The target is a type IV toxin-antitoxin system AbiEi family antitoxin domain-containing protein from the Bacteroidota/Chlorobiota group.

Target sequence: MQSTHNKIENEIKKGKRGKIIFLSDFTDYGTDVAVRHTFSRLCKSGRLIRLSAGIYLYPEIDKEIGIIYPSIEKIAKAIAKQEKARIIPTGAYALNALGLSTQVPMRVVFLTDGTPRMINIEGKASIKFKKTAPKYLSFKSKLVSLVVFALREIGENKANAEQLAQIKKLLQNEKQEIVINDLALAPAWVKNTILKLLQDE

Starting nanobody, numbered sequentially along the chain: QVQLVESGGGLVQAGGSLRLSCAASGSISIGYRMGWYRQAPGKQRELVAAILGDDFTIYADSVKGRFTISRDNAKNTVYLQMNSLKPGDTAVYYCNLQQYLSGKNYNYWGQGTQVTVSS

Backbone model:
Amino acid sequence: MQSTHNKIENEIKKGKRGKIIFLSDFTDYGTDVAVRHTFSRLCKSGRLIRLSAGIYLYPEIDKEIGIIYPSIEKIAKAIAKQEKARIIPTGAYALNALGLSTQVPMRVVFLTDGTPRMINIEGKASIKFKKTAPKYLSFKSKLVSLVVFALREIGENKANAEQLAQIKKLLQNEKQEIVINDLALAPAWVKNTILKLLQDE
Amino acid sequence: QVQLVESGGGLVQAGGSLRLSCAASGSISIGYRMGWYRQAPGKQRELVAAILGDDFTIYADSVKGRFTISRDNAKNTVYLQMNSLKPGDTAVYYCNLQQYLSGKNYNYWGQGTQVTVSS
Repeated sequence: MQSTHNKIENEIKKGKRGKIIFLSDFTDYGTDVAVRHTFSRLCKSGRLIRLSAGIYLYPEIDKEIGIIYPSIEKIAKAIAKQEKARIIPTGAYALNALGLSTQVPMRVVFLTDGTPRMINIEGKASIKFKKTAPKYLSFKSKLVSLVVFALREIGENKANAEQLAQIKKLLQNEKQEIVINDLALAPAWVKNTILKLLQDE
Repeated sequence: QVQLVESGGGLVQAGGSLRLSCAASGSISIGYRMGWYRQAPGKQRELVAAILGDDFTIYADSVKGRFTISRDNAKNTVYLQMNSLKPGDTAVYYCNLQQYLSGKNYNYWGQGTQVTVSS
């Protein structure tokens, strides 16, 4: 019979390095105290890195770079998958993604239908999950969703000509049927802005 | 700070392929955006492709379907696979990295690599 520590460590070793590990997946491996102690010991020994309460990284360690962290999107997607939730990036992150700003935000915001929370990565980056209405998670096109949220971040009638030209160029890469159908999910002023933009040749 | 080293440029016949690489070294956060821009003689620098995270990509209309951007986080390296090359793709290709680190936003550029597509 293996100890709680050995059971948990052996299960983690089956996964690839870079994987996000959730405490909630190990509640059957022992008492709550024994499981918490195991994760604490694995973190102290450097086998795991704590990202947030109950959320850990099984790290890949490169001899030149040190700890290789997964991308913000991989961390956010793993959390969403665990909660069976949907997420979409918004705010200044959407602006940077689309090339409408050169500013990468310190805090990356995802809209979610899951648990609102904050994840801090070694004090260098943070992820915020913000609860939203279900319609804002139902876009068929990721590009259209980013454009909608970028325009919301900029504000009504605040986008400059360069930003509008870039948005137009990006949306011309999507099937126009998908764009039009997705616009039903956007705030009215955002929809009208995009429709005017696509009418201008 | 951050150094960007492009490689993989060169001379290629129309219809051929090239793969560009850009390796980033130095102080790099986990929330950075990498991309490729190009500049032909007498023209403005233009976005070719960008990647945020591992899987959100954008492309210039002129290269969509022919070029693919990808990223290896373990090596802090971005790649641009360029297929079905046309003489109009001739340009200097620049790697770009944007990040937030230690309370500041940074926008880094490589020195560029020449891509020449002959008829």

All structures are computed, so every effect on binding is a prediction rather than a measurement.

## Design 1: L52P/F56S/Y100W

In the starting nanobody, the first reference, CDR2 residue L52 rests against target Y93 and A97, and F56 against target A97, K142 and L146. Y100 in CDR3 meets target V104, P105 and M106. With L52P/F56S/Y100W, the design ranks lower and has no reliable pose. Lost hydrophobic contact in CDR2 may contribute, but the three effects cannot be separated.

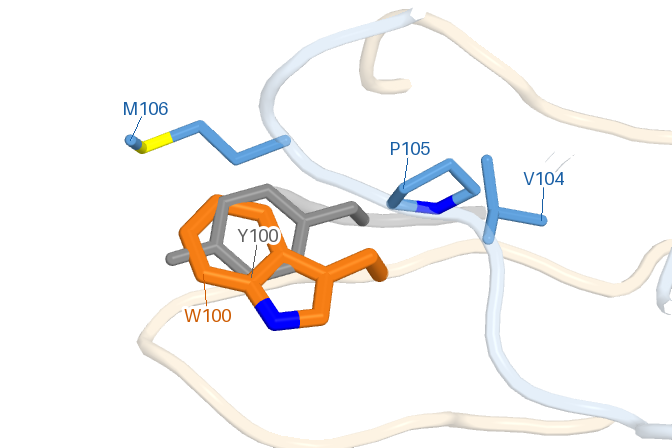
Y100W overlaid on the reference pose, with the old side chain gray, the new one orange and target V104, P105 and M106 blue. Only one of the repeated predictions is pictured each time, with dashes for its possible hydrogen bonds; the text counts only contacts that most of the models share.

## Design 2: F56D

F56D alone replaces the ring lying against target A97, K142 and L146 with a carboxylate. The design ranks lower. Its placement is uncertain, but the site probably needs nonpolar surface more than a charge partner for the lysine.

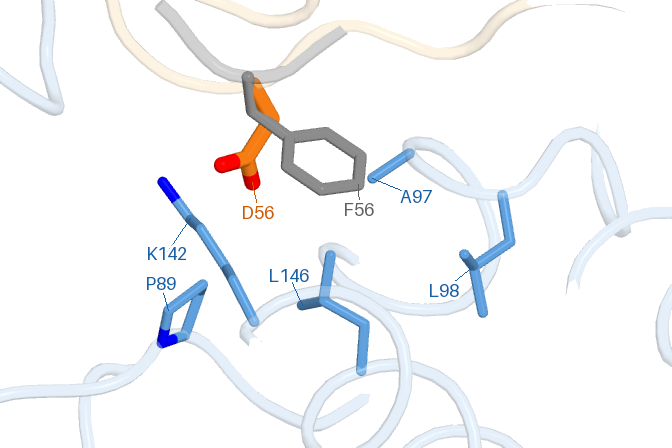
F56D on the reference pose, among target P89, A97, L98, K142 and L146.

## Design 3: L52I/G53S/N105S

L52I changes the branching beside target Y93 and A97, and G53S enlarges a glycine that grazes target S71 and E73. N105S shortens a CDR3 residue hydrogen-bonded to target Q103 and the V104 backbone. The combination ranks lower, and without a dependable pose the cause stays open.

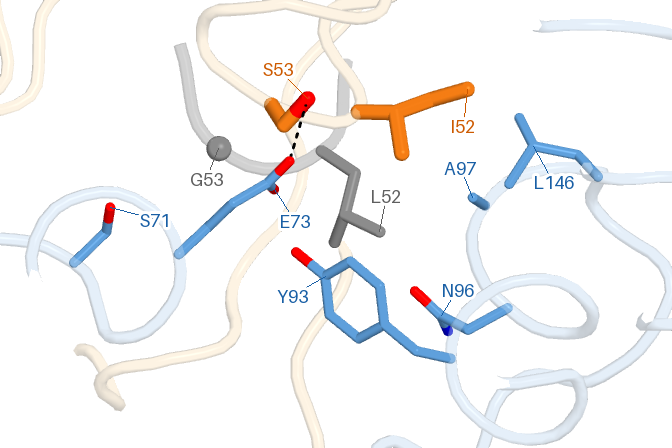
L52I/G53S near target S71, E73, Y93 and A97.

## Design 4: G31N

G31N adds an amide side chain in CDR1, where glycine only brushes target I72 and V104. This design ranks far higher and becomes the reference. N31 fits against both residues and hydrogen-bonds to the target P105 backbone. Binder I30 gains a backbone hydrogen bond with target I72, while binder D54 loses its bond to target S71. Asparagine probably helps by filling unused space and anchoring the loop.

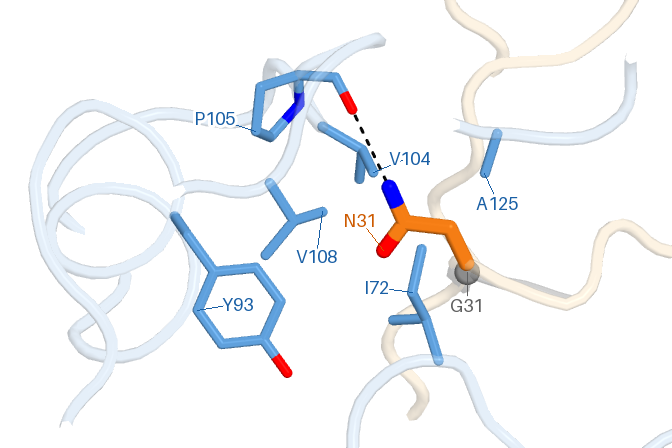
G31N beside target I72, V104 and P105.

## Design 5: N31G/L52F/L101R

N31G removes the asparagine contacting target I72, V104 and P105, L52F sets a ring against target Y93 and A97, and L101R charges a CDR3 position with no consistent partner. The result ranks far lower. The new CDR1 hydrogen bonds disappear, F52 finds no additional partners, and R101 sits near target K124. Both lost anchoring and repulsion between positive charges are plausible causes.

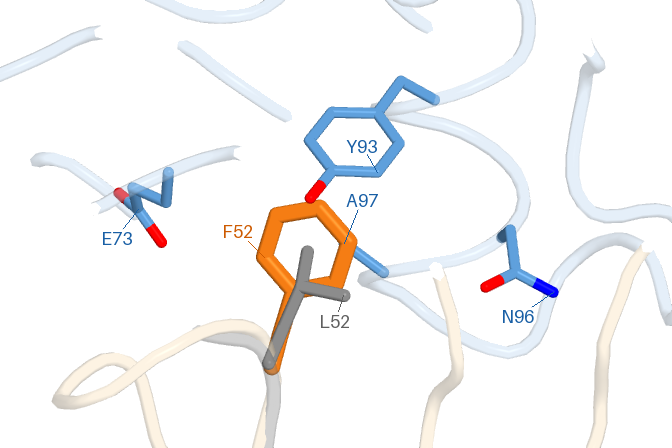
L52F among target E73, Y93, N96 and A97.

## Design 6: I30R/Y32S/L52V

Binder I30 lies against target Y69, I121, K124 and A125 and bonds to the I72 backbone. Binder Y32 has no stable contact, and L52 meets target Y93 and A97. I30R/Y32S/L52V ranks higher, and all three replacements are carried forward.

R30 only skims the target, S32 remains free, and V52 keeps leucine's partners. Binder N31 loses target V104 and shifts its hydrogen bond from the P105 backbone to that of I72. Binder D54 regains target S71, F56 reaches target E73, and I58 loses target L170. The benefit may come from the loops settling differently, though no single replacement can be credited.

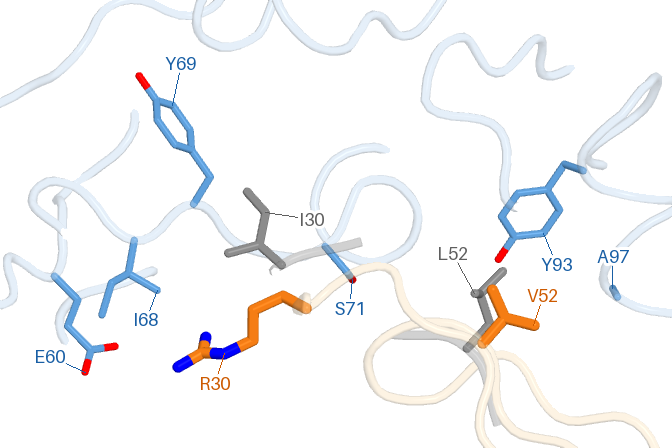
I30R/L52V near target I68, Y69, Y93 and A97, with the old binder overlaid on the new pose.

## Design 7: R33T/A50I/T57P

In CDR1, R33 lies along target N96 and A97 and hydrogen-bonds to their backbones. In CDR2, A50 lightly touches target A97, and the T57 backbone bonds to target K142. R33T/A50I/T57P ranks far lower. No convincing pose emerges; threonine may lack arginine's reach, and proline may distort CDR2.

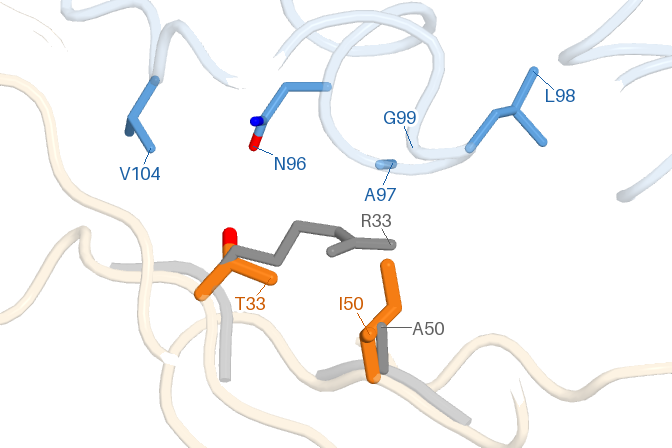
R33T/A50I on the reference pose, near target N96, A97 and L98.

## Design 8: N31G/R33L/D55E

N31G and R33L remove side chains that bond to the target backbone at I72 and at N96 and A97, respectively. D55E lengthens a CDR2 acid that pairs with target K77 near E73. Together they rank far lower, with no trustworthy placement. Losing the hydrogen bonds is a likely contributor.

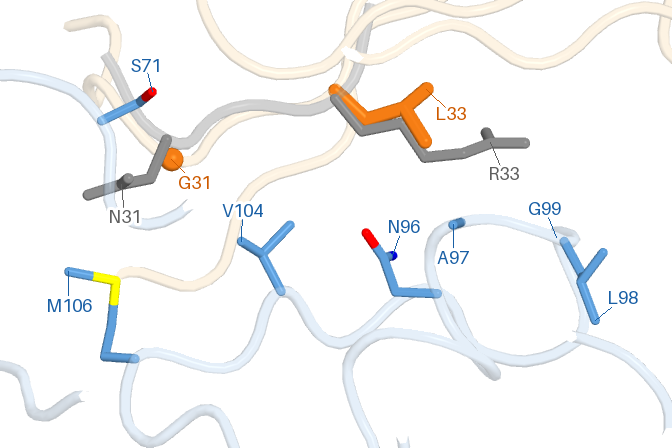
N31G/R33L on the reference pose, near target S71, N96, A97 and M106.

## Design 9: R33A

R33A alone trims the arginine at target N96 and A97 to a methyl group. The design ranks far lower and cannot be placed reliably. This isolates the importance of R33, probably as a long hydrogen-bond donor to backbone carbonyls.

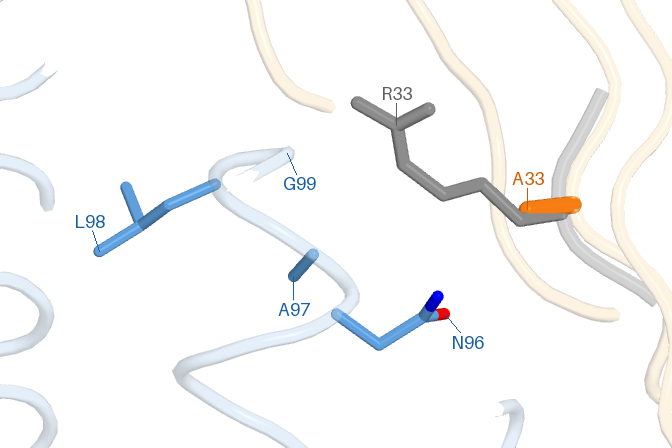
R33A on the reference pose, beside target N96, A97, L98 and G99.

## Design 10: G53H

G53H introduces a ring where the CDR2 glycine faintly contacts target S71 and E73. It ranks far lower. H53 presses against target S71, which now bonds to binder D55 instead of D54. Binder N31 loses its bond to target I72, and V52 loses target A97. The added bulk appears to displace neighboring contacts.

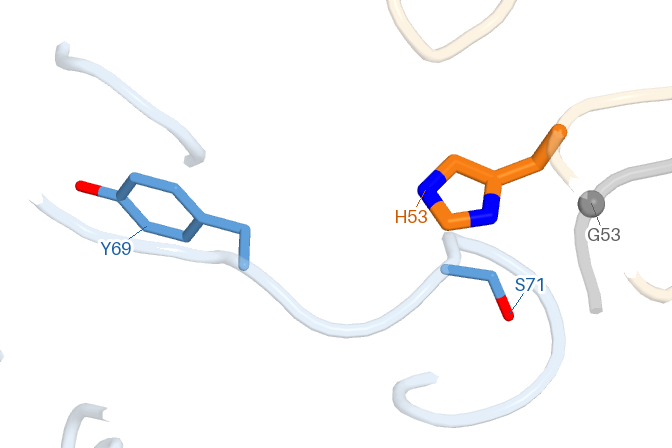
G53H beside target Y69 and S71.

## Design 11: G53W/F56W/N105F

G53W enlarges the glycine near target S71 and E73, and F56W expands the ring among target E73, P89, Y93, A97, K142 and L146. N105F removes the amide bonded to target Q103 and V104. This set ranks far lower. The pose is unresolved, although crowding in CDR2 would be consistent with G53H.

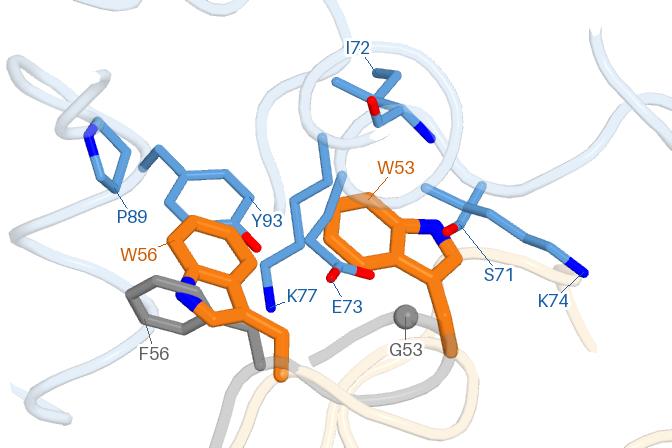
G53W/F56W on the reference pose, near target S71, E73, P89 and Y93.

## Design 12: N31S/T57G/N105V

N31S/T57G/N105V alters residues that hydrogen-bond to target I72 from CDR1, K142 from CDR2, and Q103 and V104 from CDR3. The design ranks far lower and lacks a credible pose. Serine may be too short and glycine may loosen CDR2, but neither effect is isolated.

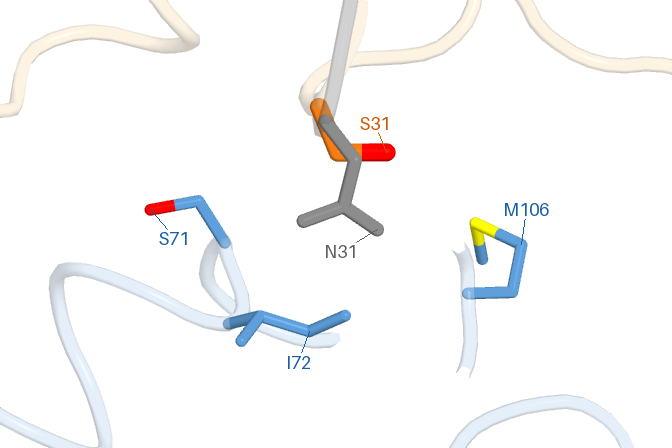
N31S on the reference pose, near target S71, I72 and M106.

## Design 13: R33Y

R33Y substitutes a polar aromatic residue for the arginine bonded to target N96 and A97. It ranks far lower, with uncertain placement. Bulk and a hydroxyl apparently cannot reproduce arginine's charge and bonding geometry.

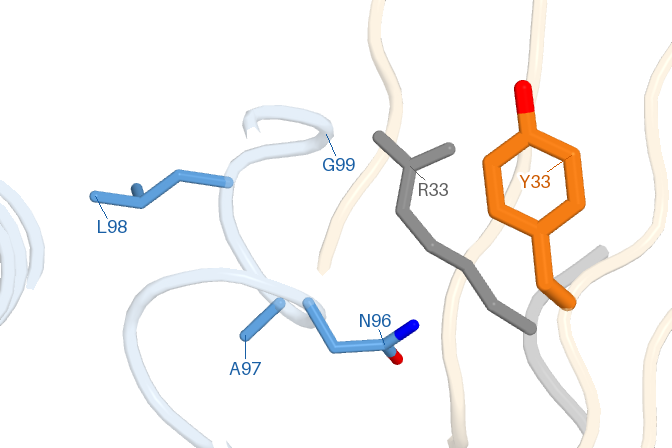
R33Y beside target N96, A97, L98 and G99.

## Design 14: N31W/G53S/D54E

Binder N31 bonds to target I72, G53 borders target S71 and E73, and D54 bonds to that same serine. Enlarging all three with N31W/G53S/D54E gives a design that ranks far lower. Its contacts are undetermined, but this closely fitted region may not accommodate the extra volume.

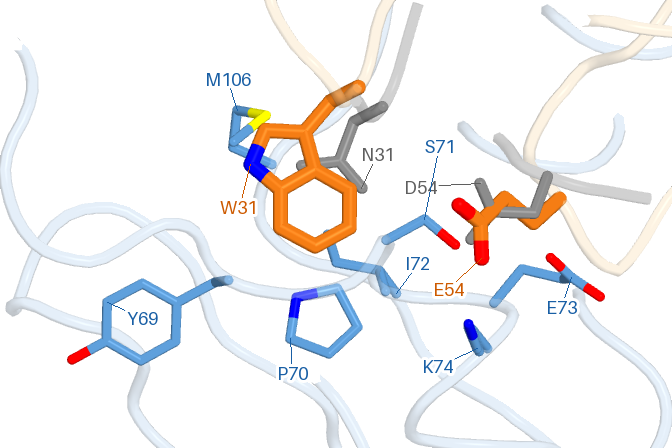
N31W/D54E on the reference pose, near target S71, I72, E73 and M106.

## Design 15: N105D

N105D converts the amide bonded to target Q103 and the V104 backbone into an acid of similar size. The design ranks higher and becomes the reference. D105 still touches Q103 but loses the hydrogen bonds. Binder framework residue L47 gains contact with target L98 and L170, and binder I58 with target L146. Target E174 loses both an unfavorable approach to binder D61 and a salt bridge with binder K64. The local contacts do not explain the gain, which may reflect a shift in how the nanobody sits.

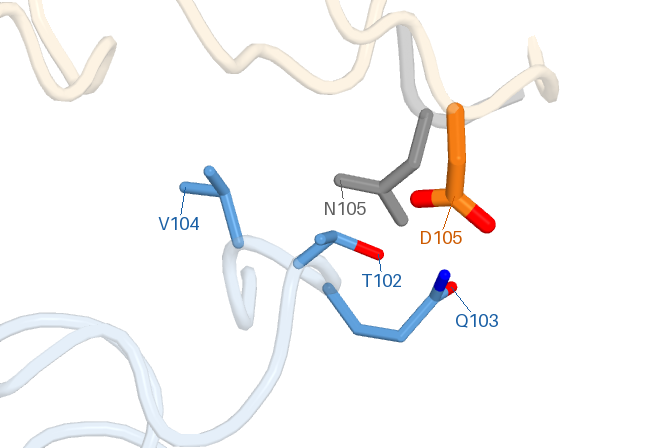
N105D beside target T102, Q103 and V104.

## Design 16: R33F

R33F places a nonpolar ring where arginine bonds to target N96 and A97. The replacement ranks far lower and yields no reliable pose. As with alanine and tyrosine, the likely cost is the loss of arginine's bonds to the target backbone.

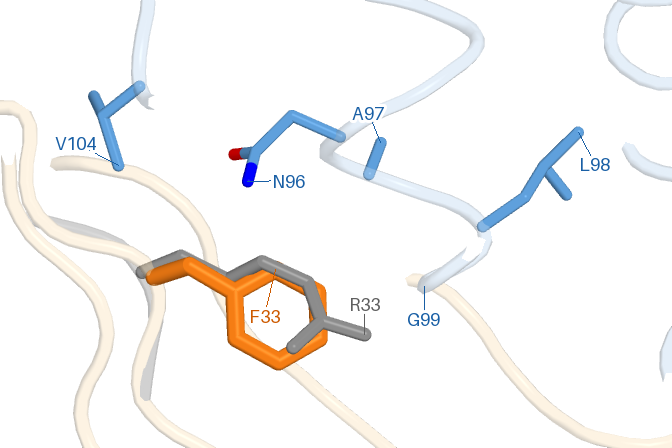
R33F on the reference pose, near target N96, A97 and V104.

## Design 17: R30K/D54G/T57N

Binder R30 now rests on target I68, D54 bonds to target S71, and the T57 backbone bonds to target K142. With R30K/D54G/T57N, the design ranks far lower. Removing the D54 hydrogen bond may matter, but the pose is too uncertain to tell.

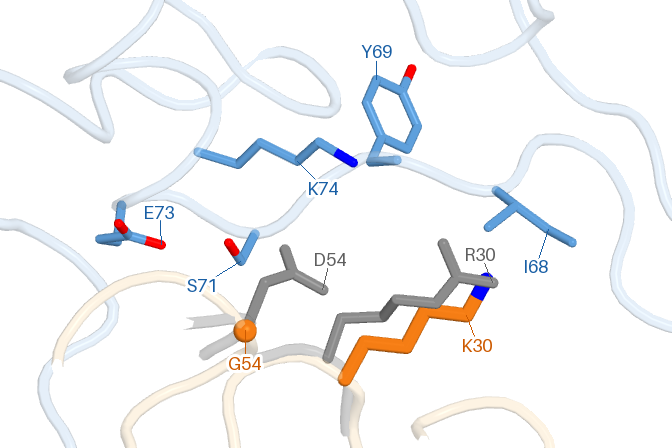
R30K/D54G on the reference pose, near target I68, S71 and E73.

## Design 18: A50I/D55E/F56L

A50I adds bulk beside target A97, D55E extends the acid paired with target K77, and F56L removes the ring among target E73, P89, Y93, K142 and L146. The combination ranks far lower, without a well-defined pose. Leucine may fill the aromatic site poorly, though the other replacements could also be responsible.

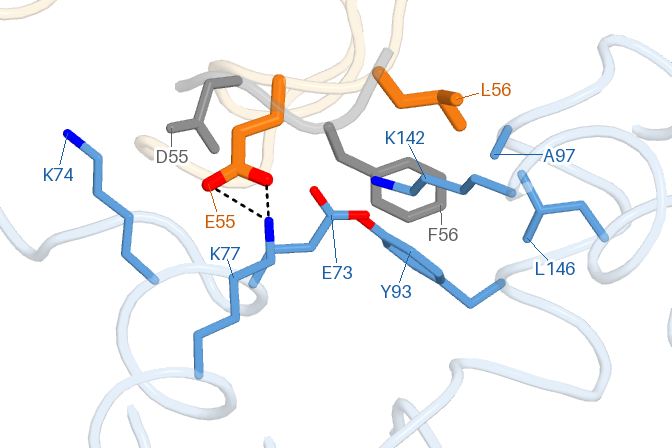
D55E/F56L near target E73, K77, Y93, K142 and L146.

## Final design and target preferences

Design 15 is the best overall. It carries I30R/G31N/Y32S/L52V/N105D, ranks far higher than the start and has a confidently predicted interface.

Final sequence: QVQLVESGGGLVQAGGSLRLSCAASGSISRNSRMGWYRQAPGKQRELVAAIVGDDFTIYADSVKGRFTISRDNAKNTVYLQMNSLKPGDTAVYYCNLQQYLSGKDYNYWGQGTQVTVSS

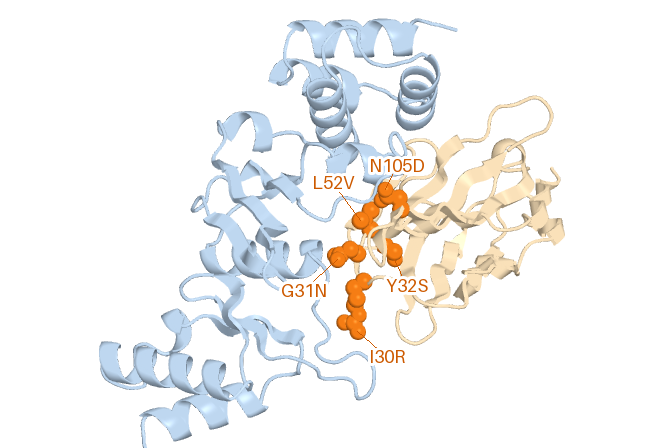
The final complex, with the target pale blue, the binder pale orange and side chains that differ from the start as orange spheres.

The predictions favor CDR1 side chains that hydrogen-bond to the target backbone: asparagine at 31 for target I72, and arginine at 33 for target N96 and A97. In CDR2 they favor glycine at 53 and phenylalanine at 56, whose ring lies among target P89, Y93, K142 and L146. In CDR3, aspartate is preferred to asparagine at 105, beside target Q103.

Other contacts are modeled but not tested individually. Binder V52 supplies compact nonpolar surface for target Y93 and A97, the acids D54 and D55 engage target S71 and K77, and the T57 backbone bonds to target K142. Binder L47, I58 and Y100 add hydrophobic contact.

The predictions disfavor alanine or aromatic rings at binder position 33, bulk at 53, an acid at 56 and a return to glycine at 31.